Tuning a nanobody against Paramecium Mediator subunit 31

The starting design was a 116-residue nanobody (VHH), modelled against a mostly helical surface of Mediator of RNA polymerase II transcription subunit 31 from Paramecium. Every structure and effect described here was predicted, and none rests on a binding measurement.

Target sequence: MQKIYDDYKRFQMDLEFVQLLANPQYIYQLATKQYFEDDQFVNYLQYLLYFKRPEFLKYIKYPVCIKMLDCLQNEEFRLQMKDRNFADKISKQIEVTFQILQSK

Starting nanobody: EVQLVESGGGLVQAGGSLGLSCSASGLTSSTLRSGWYRQAPGKQREFVARIAILDITSYADTVKGRFTISRDNAKNTVYLQMNSLKPEDTAVYYCSSISFSGEEYWGQGTLVTVSS

Co-folded model of the target and the binder:
């Protein structure tokens, strides 16, 4: 009983967090608040890759968050996200991609 | 060893204010989520407030507008400012934190008594 509740609560927390990654400005804040210098946090980002499995992927409402999660596995990408200009470029690329898909 | 220690509890008159603190020792990183829960005698423990990564906050409906959760990551300390206190806020207040590895920590609690 309690283990089932604990697993469910963990999944909900993971789902809420991983979807924040859809917004590059939140990733910029994580970088500037030095979360990427915390090995426990970097390990958590790797752990969240389980959302790429079909049984968990179906709960993702903002698919770009999975792309961002993949990028965040790369140390160089994490370092680049400390630069506001780089984060802004990523935000613009996401917006442009969405507009292209909307137009055809 | 991670330990959470609450402080700031006590006796306060209805309508008054009280600030709680939850200090973490042995914790060398930020947490995924931290929060406050409370338990009145004979009742189940209930959610009061939580603060997640990037300072995203949530509150129980019964405390919205009166309570404010905040934190100082440099000090590994989570705060709960309680204003406009009512007798029904009387409870033992517990802080909790969940690490990035999923480990859940709880404090021993601090008693808040609001007299009418």
């Amino acid at each position: 009983m309690q283990k089932i509740y604990d697993d469910y609560k963990r999944f909900q927390m993971d789902l809420e967090f991983v979807q924040l990654l859809a917004n590059p400005q939140y990733i910029y804040q994580l970088a500037t608040k030095q979360y990427f210098e915390d090995d426990q946090f970097v390990n958590y980002l790797q752990y969240l890759l389980y959302f790429k499995r079909p049984e968990f992927l179906k709960y993702i409402k903002y698919p770009v968050c999975i792309k961002m999660l993949d990028c965040l596995q790369n140390e160089e990408f994490r370092l680049q996200m400390k630069d506001r200009n780089f984060a802004d470029k990523i935000s613009k690329q996401i917006e442009v991609t969405f507009q292209i898909l909307q137009s055809k | 060893e991670v330990q959470l220690v609450e402080s700031g509890g006590g006796l306060v008159q209805a309508g008054g204010s009280l600030g709680l603190s939850c200090s973490a020792s042995g914790l060398t990183s930020s947490t995924l989520r931290s929060g406050w829960y409370r338990q009145a005698p004979g009742k189940q423990r209930e959610f009061v407030a939580r603060i997640a990564i990037l300072d995203i906050t949530s509150y129980a409906d019964t405390v919205k507008g009166r309570f404010t959760i905040s934190r100082d990551n440099a000090k590994n300390t989570v705060y709960l400012q309680m204003n406009s206190l009512k007798p029904e806020d009387t409870a033992v207040y517990y802080c909790s934190s969940i690490s990035f590895s999923g480990e859940e920590y709880w404090g021993q609690g601090t008693l808040v008594t609001v007299s009418s």

Numbering runs sequentially along each chain, without an antibody scheme. CDR2 covered a hydrophobic patch: binder Ile53 lay against target Phe17, Leu30, Tyr35 and Phe41, flanked by binder Leu54 and Ile56, while binder Asp55 paired with target Lys33. In CDR1, Leu32 touched target Tyr44 and Arg33 formed a salt bridge with target Glu16. In CDR3, Phe100 rested on target Tyr35, Gln40, Phe41 and Tyr44, and the loop's backbone hydrogen-bonded to target Arg10.

1. The first mutant combined p.Ile53Leu, p.Ser58Phe and p.Glu104Asp. Ile53 had filled the target's hydrophobic patch, while Ser58 in CDR2 and Glu104 in CDR3 had no stable contacts. The complex was predicted to bind less tightly than the starting design, which stayed in place. No reliable pose emerged, so the contacts could not say which swap was responsible.

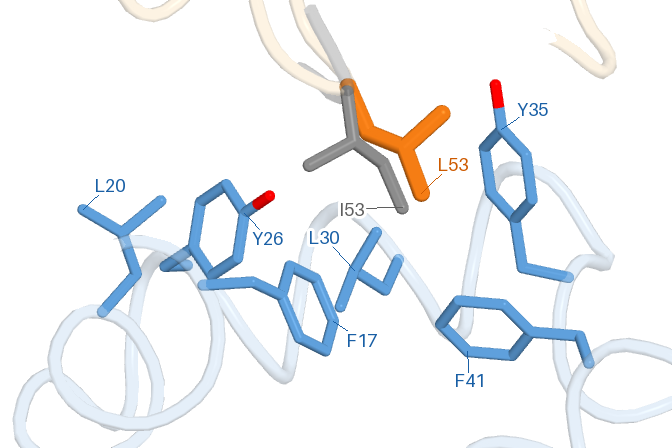
The p.Ile53Leu swap near target Phe17, Leu30, Tyr35 and Phe41, with the old side chain gray, the new one orange and target residues blue. Only one of the repeated predictions is pictured each time, with dashes for its possible hydrogen bonds; the discussion ignores those that don't recur across predictions.

2. Next, p.Ile53Leu was paired with p.Ile98Thr, changing the same patch residue and a CDR3 isoleucine that touched target Met13. Against the target, these made for a far worse predicted binder. Again the placement was uncertain. Both mutants so far contained Leu53, but neither tested it alone.

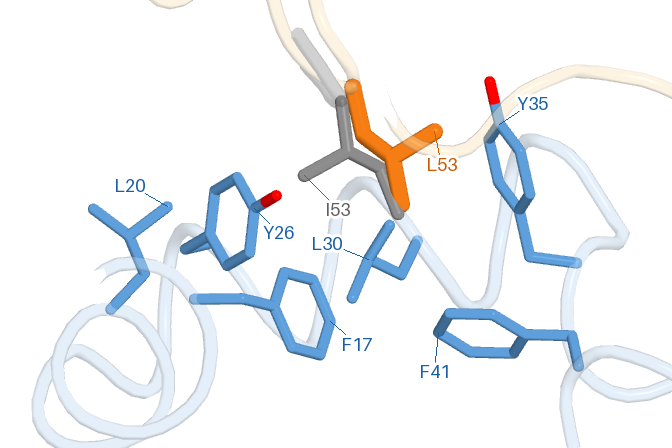
The p.Ile53Leu swap among target Phe17, Tyr26, Leu30, Tyr35 and Phe41.

3. This mutant joined p.Arg33Ala to p.Ile53Leu and p.Ser58Phe. Arg33 had touched target Met13 as well as pairing with target Glu16, Ile53 sat in the patch, and Ser58 was free. Once these were introduced, the nanobody became a tighter binder in the model, and the best design so far. The pose shifted, and binder Arg50 took over the Glu16 salt bridge and joined Ala33 on Met13. Leu53 kept target Leu30, Tyr35 and Phe41 and added a backbone hydrogen bond to target Tyr26, while Phe58 covered target Glu16 and Leu20. CDR3 lost its bonds to target Arg10. Since mutant 1 also had Leu53 and Phe58, removing the long arginine may have allowed the new fit, although those mutants differed at 104 too.

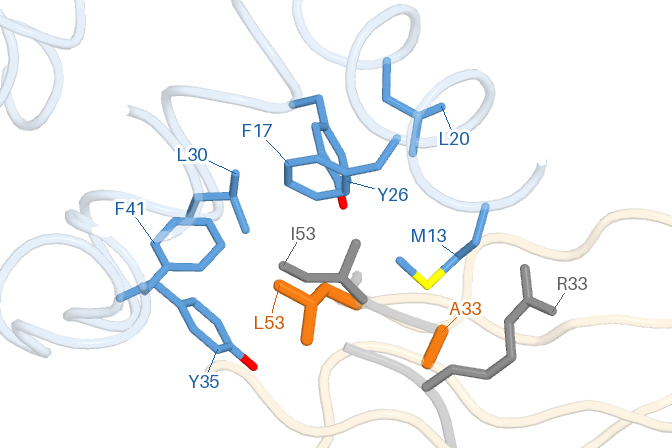
The p.Ile53Leu and p.Arg33Ala swaps with target Met13, Phe17, Tyr26, Leu30, Tyr35 and Phe41.

4. Then came p.Ala33Arg, p.Leu54Ala and p.Phe58Tyr. Ala33 had touched target Met13, Leu54 had spanned target Tyr26, Gln29, Leu30 and Lys33, and Phe58 had covered target Glu16 and Leu20. This complex was predicted to bind far less tightly than the best design so far, and it had no dependable pose. The restored arginine might have crowded binder Arg50, but trimming Leu54 or adding a hydroxyl at 58 could also have mattered.

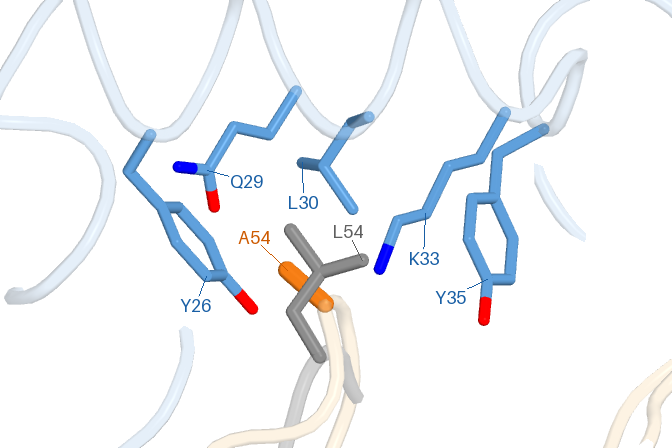
The p.Leu54Ala swap beside target Tyr26, Gln29, Leu30 and Lys33.

5. The single swap p.Phe100Val replaced the CDR3 ring lying on target Tyr35, Asp38, Gln40 and Phe41. It made for a worse predicted binder. Valine reached only Gln40 and Phe41, which suggested that a short, branched side chain could not cover this broad, partly aromatic surface.

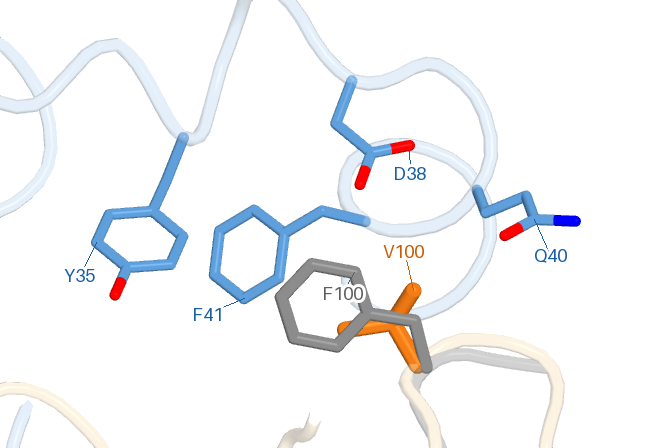
The p.Phe100Val swap with target Tyr35, Asp38, Gln40 and Phe41.

6. Here p.Arg50Tyr accompanied p.Phe100Met. Arg50 in CDR2 had lain on target Met13 and paired with target Glu16, and Phe100 had the contacts just described. With both introduced, the nanobody became a much weaker binder by prediction, with no trustworthy pose. Losing a charge pair and a flat ring together was a plausible cause, though their shares could not be separated.

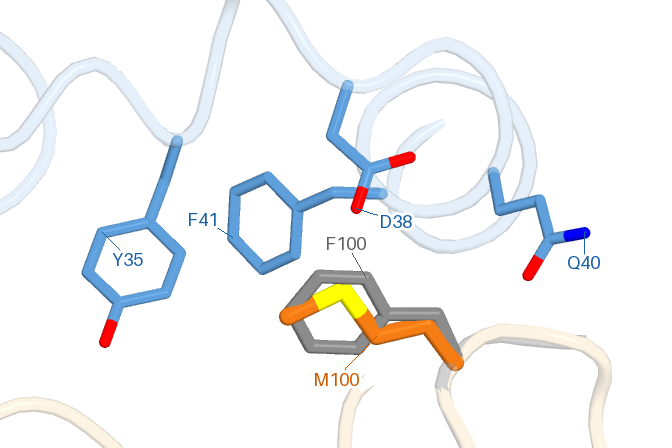
The p.Phe100Met swap near target Tyr35, Asp38, Gln40 and Phe41.

7. The swap p.Ile98Thr returned on its own, at a residue now touching target Arg10 and Met13. The complex was predicted to bind more tightly, and this became the best design so far. Threonine kept Met13 and hydrogen-bonded to target Lys9, so its methyl and hydroxyl groups seemed to suit a boundary between greasy and charged surface. The same swap had been in mutant 2, so its value probably depended on the surrounding residues and pose.

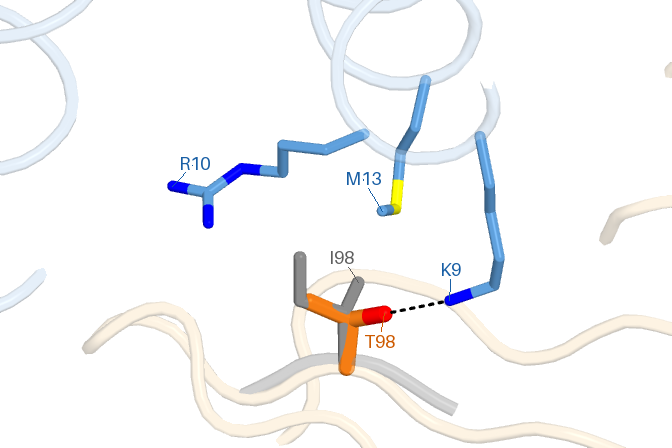
The p.Ile98Thr swap with target Lys9, Arg10 and Met13.

8. Another lone swap, p.Arg50Thr, removed the side chain engaging target Met13 and Glu16. Against the target, it made for a far worse predicted binder that could not be placed with confidence. Threonine is short and uncharged, and tyrosine in mutant 6 also lacked the charge, so the Glu16 salt bridge likely helped anchor this pose.

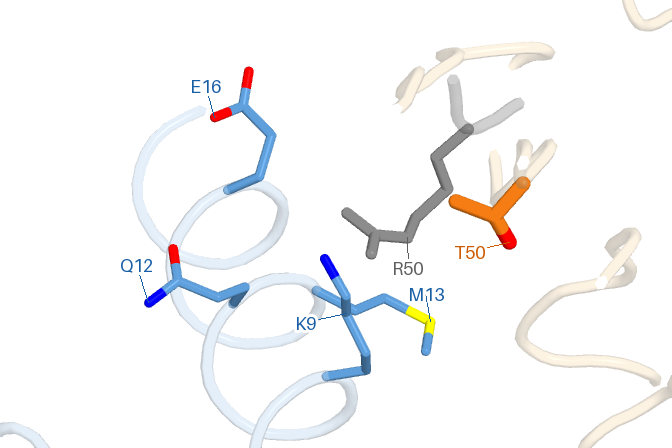
The p.Arg50Thr swap near target Lys9, Gln12, Met13 and Glu16.

9. This mutant carried p.Ala33Thr, p.Phe58Met and p.Phe100Trp. The old residues had touched, respectively, target Met13, the Glu16 and Leu20 pair, and the surface around Tyr35 and Phe41. With these swaps, the nanobody became a far weaker binder in the model. Thr33 only grazed Met13, Met58 lost Leu20, and Trp100 traded target Asp38 for Tyr44. Looser packing at 33 and 58 may have outweighed anything the larger ring offered.

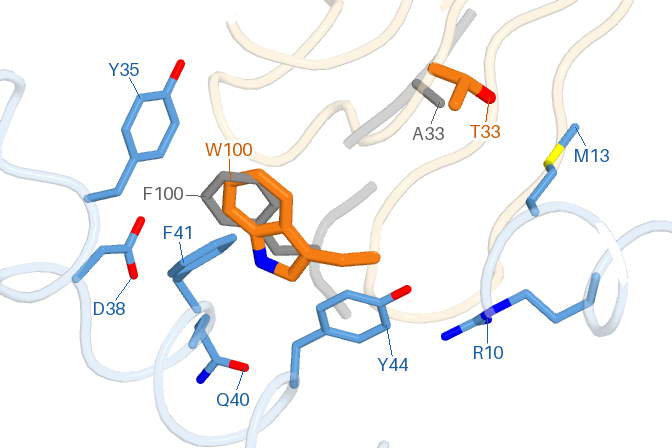
The p.Phe100Trp and p.Ala33Thr swaps with target Met13, Tyr35, Gln40, Phe41 and Tyr44.

10. The next swaps were p.Ser29Thr, p.Phe58Met and p.Gly102Asp. Ser29 in CDR1 had grazed target Gln40, Gly102 in CDR3 had grazed target Arg10, and Phe58 had covered target Glu16 and Leu20. The complex was predicted to bind much less tightly than the best design so far. Thr29 held no contact, and Asp102 formed no salt bridge, although the neighboring backbone bonded to Arg10. Met58 again missed Leu20, a recurring loss that may have contributed.

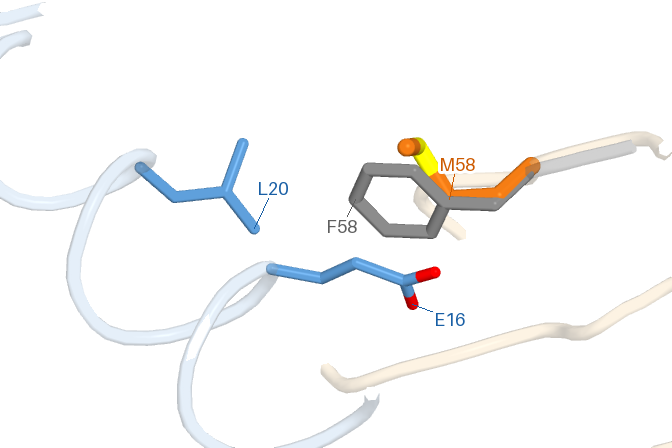
The p.Phe58Met swap beside target Glu16 and Leu20.

11. The swap p.Ser101Gly changed a CDR3 residue that only brushed target Gln40. It made for an essentially unchanged predicted binder and was not kept. Glycine had no lasting contact, so the serine side chain had apparently contributed little.

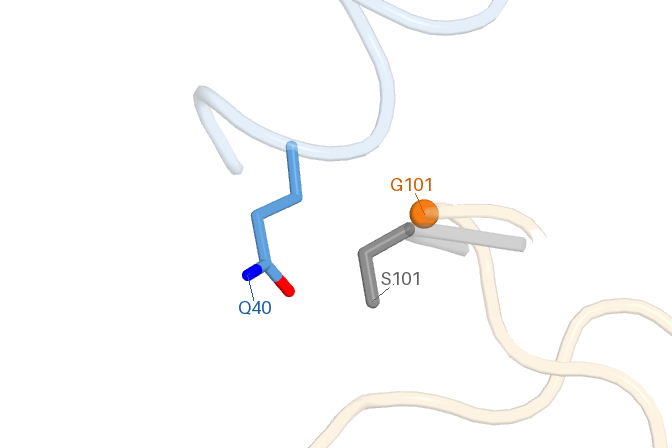
The p.Ser101Gly swap near target Gln40.

12. Two reversions, p.Leu53Ile and p.Phe58Ser, came with p.Gly102Leu. Leu53 had filled the patch and bonded to target Tyr26, Phe58 had covered target Glu16 and Leu20, and Gly102 had skimmed target Arg10. Once these were introduced, the nanobody became a far weaker predicted binder. Ile53 lost target Phe41 and the Tyr26 bond, and Ser58 offered only a hydrogen bond to Glu16. Leu102 gained target Arg10, Tyr44 and Tyr47, but that apparently did not compensate for poorer CDR2 packing.

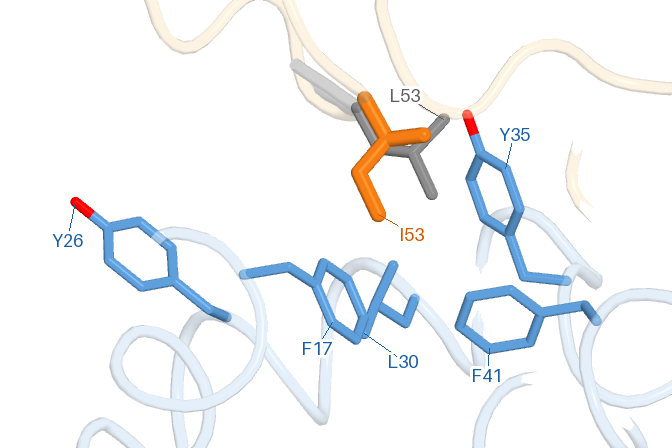
The p.Leu53Ile swap with target Phe17, Tyr26, Leu30, Tyr35 and Phe41.

13. This mutant combined p.Ser30Arg, p.Leu32Trp and p.Phe100Ile. In CDR1, Ser30 had brushed target Asp38 and Leu32 had lain on target Phe17 and Tyr44, while Phe100 covered its usual surface. The complex was predicted to bind far less tightly than the best design so far. Arg30 reached target Tyr35, Trp32 added target Met13 as binder Ala33 lost it, and Ile100 let go of Asp38. The extra CDR1 bulk may have disturbed the seating, with the missing ring adding to the cost.

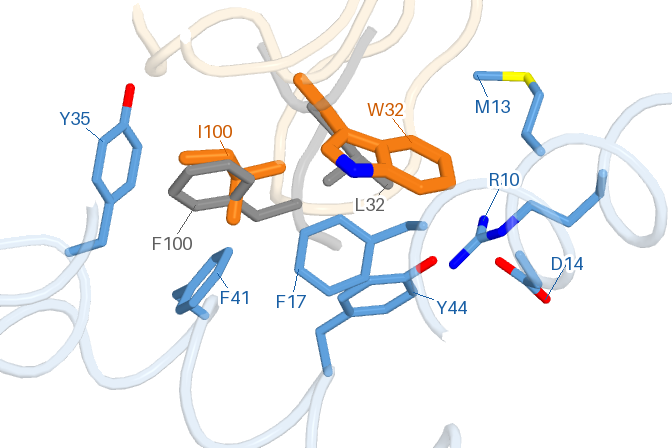
The p.Phe100Ile and p.Leu32Trp swaps with target Met13, Phe17, Tyr35, Phe41 and Tyr44.

14. The swaps p.Phe58Asp and p.Glu104Lys both altered charge. Phe58 had covered target Glu16 and Leu20, and Glu104 now paired with target Lys9 while lying near the like-charged target Asp6. They made for a much worse predicted binder with no settled pose. Repulsion was a reasonable guess, since an acid would face Glu16 and a lysine would face Lys9.

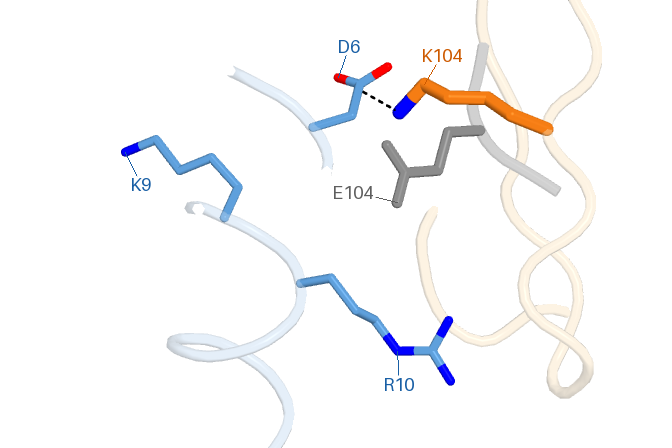
The p.Glu104Lys swap near target Asp6, Lys9 and Arg10.

15. Next were p.Ser29Gln, p.Leu53Tyr and p.Ser101Arg. Both serines had lightly touched target Gln40, and Leu53 had occupied the patch. With these in place, the nanobody became a far weaker binder by prediction. Gln29 packed on Gln40, and Arg101 grazed target Arg10. Tyr53 bonded to the backbone of target Phe17 and reached target Leu20, but lost Phe41 and the Tyr26 bond. Binder Ala33 and Phe100 also shed contacts, hinting that tyrosine was too large to fit without moving the other loops.

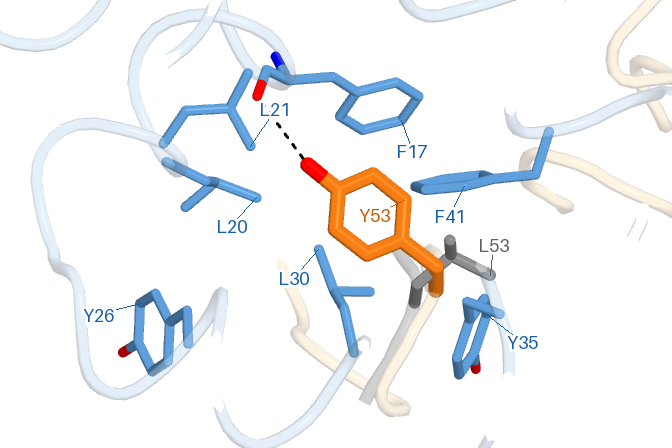
The p.Leu53Tyr swap among target Phe17, Leu20, Tyr26, Leu30, Tyr35 and Phe41.

16. This mutant paired p.Ala52Leu with p.Glu104Asp. Ala52 in CDR2 had no stable contact, and Glu104 had paired with target Lys9 near target Asp6. The complex was predicted to bind more tightly and became the best design so far. Leu52 reached target Glu16 and Phe17, while Asp104 kept the salt bridge without the close approach to Asp6, though binder Phe58 slipped off target Leu20. Filling a gap and easing repulsion could both have helped, but neither was isolated, and Asp104 had also appeared in mutant 1 without a gain.

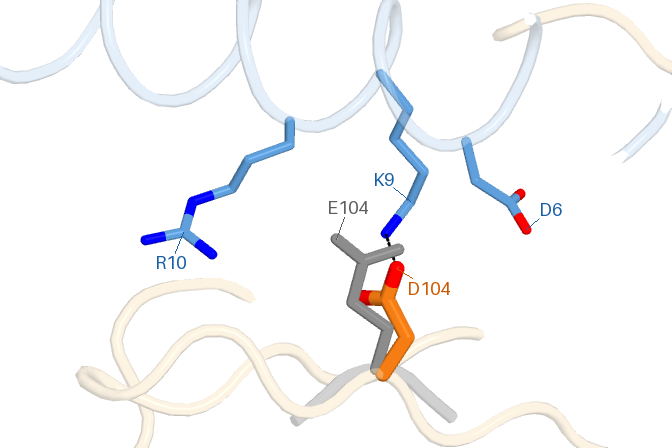
The p.Glu104Asp swap with target Asp6, Lys9 and Arg10.

17. Then came p.Ser34Thr, p.Ile56Ala and p.Glu103Arg, one in each CDR. Only Ile56 had steadily touched the target, at Leu20 and Tyr26. Together they made for a better predicted binder, which became the best design so far. Ala56 kept Leu20 and binder Phe58 regained it, while Thr34 and Arg103 made no stable contacts. The smaller residue at 56 may have given the ring room, but the contacts did not fully explain the gain.

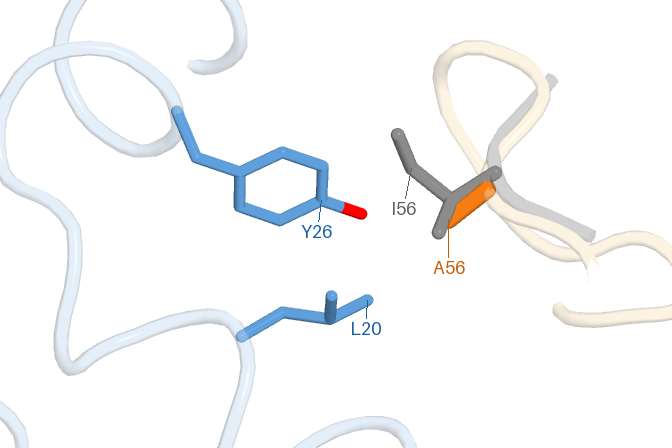
The p.Ile56Ala swap beside target Leu20 and Tyr26.

18. This mutant carried p.Leu52Tyr, p.Thr98Ser and p.Ser101Lys. Leu52 had touched target Glu16 and Phe17, Thr98 had engaged target Lys9 and Met13, and Ser101 now grazed target Arg10. With these introduced, the nanobody became neither a tighter nor a weaker predicted binder, so they were not kept. Tyr52 added hydrogen bonds to Glu16 and the Met13 backbone, Ser98 preserved threonine's contacts, and Lys101 reached target Tyr47. However, binder Leu32 and Ala33 lost Met13 and binder Phe100 lost target Tyr35, so gains and losses perhaps cancelled.

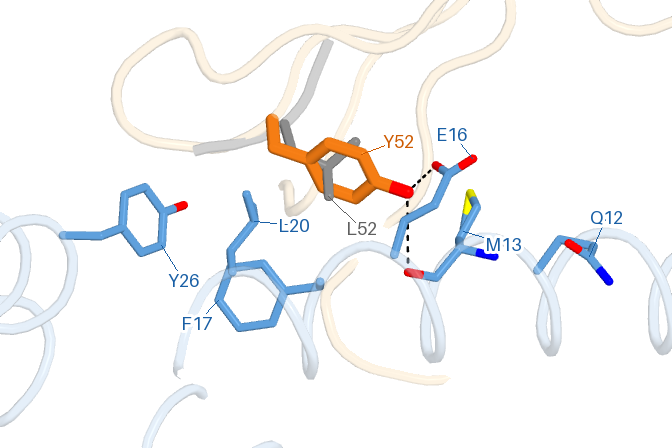
The p.Leu52Tyr swap with target Met13, Glu16, Phe17 and Leu20.

The overall best was mutant 17, predicted to bind far better than the start and modelled with a confident interface. It carried p.Arg33Ala, p.Ser34Thr, p.Ala52Leu, p.Ile53Leu, p.Ile56Ala, p.Ser58Phe, p.Ile98Thr, p.Glu103Arg and p.Glu104Asp. Its framework also took part, with Tyr37 and Trp106 against target Lys9.

Final nanobody: EVQLVESGGGLVQAGGSLGLSCSASGLTSSTLATGWYRQAPGKQREFVARILLLDATFYADTVKGRFTISRDNAKNTVYLQMNSLKPEDTAVYYCSSTSFSGRDYWGQGTLVTVSS

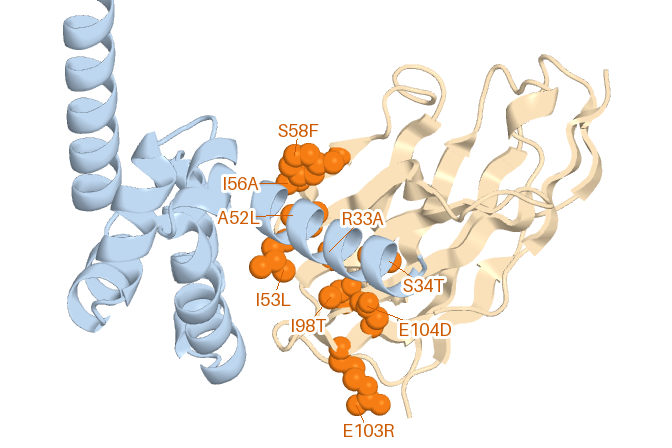
The whole final complex, with the target pale blue, the binder pale orange and side chains that differ from the start as orange spheres.

For this target, the predictions favored a snug hydrophobic core: binder leucines at 52, 53 and 54 over target Phe17, Tyr26, Leu30, Tyr35 and Phe41, with Phe58 on target Leu20 and Phe100 on target Tyr35 and Phe41. Small residues at binder 33 and 56 accompanied that fit. Along the target's charged helix, they favored binder Arg50 opposite Glu16, and a small hydroxyl residue at 98 plus an acid at 104 opposite Lys9. Single swaps supported Arg50, Thr98 and Phe100 most directly, while the other preferences came from combinations, and position 101 appeared tolerant.

The predictions argued against removing the charge at binder 50, shrinking the ring at 100 and, less directly, replacing Phe58, adding bulk at 32, 33 or 53, or setting like charges opposite target Glu16 and Lys9. New contacts at the rim did not raise predicted binding when the central packing loosened.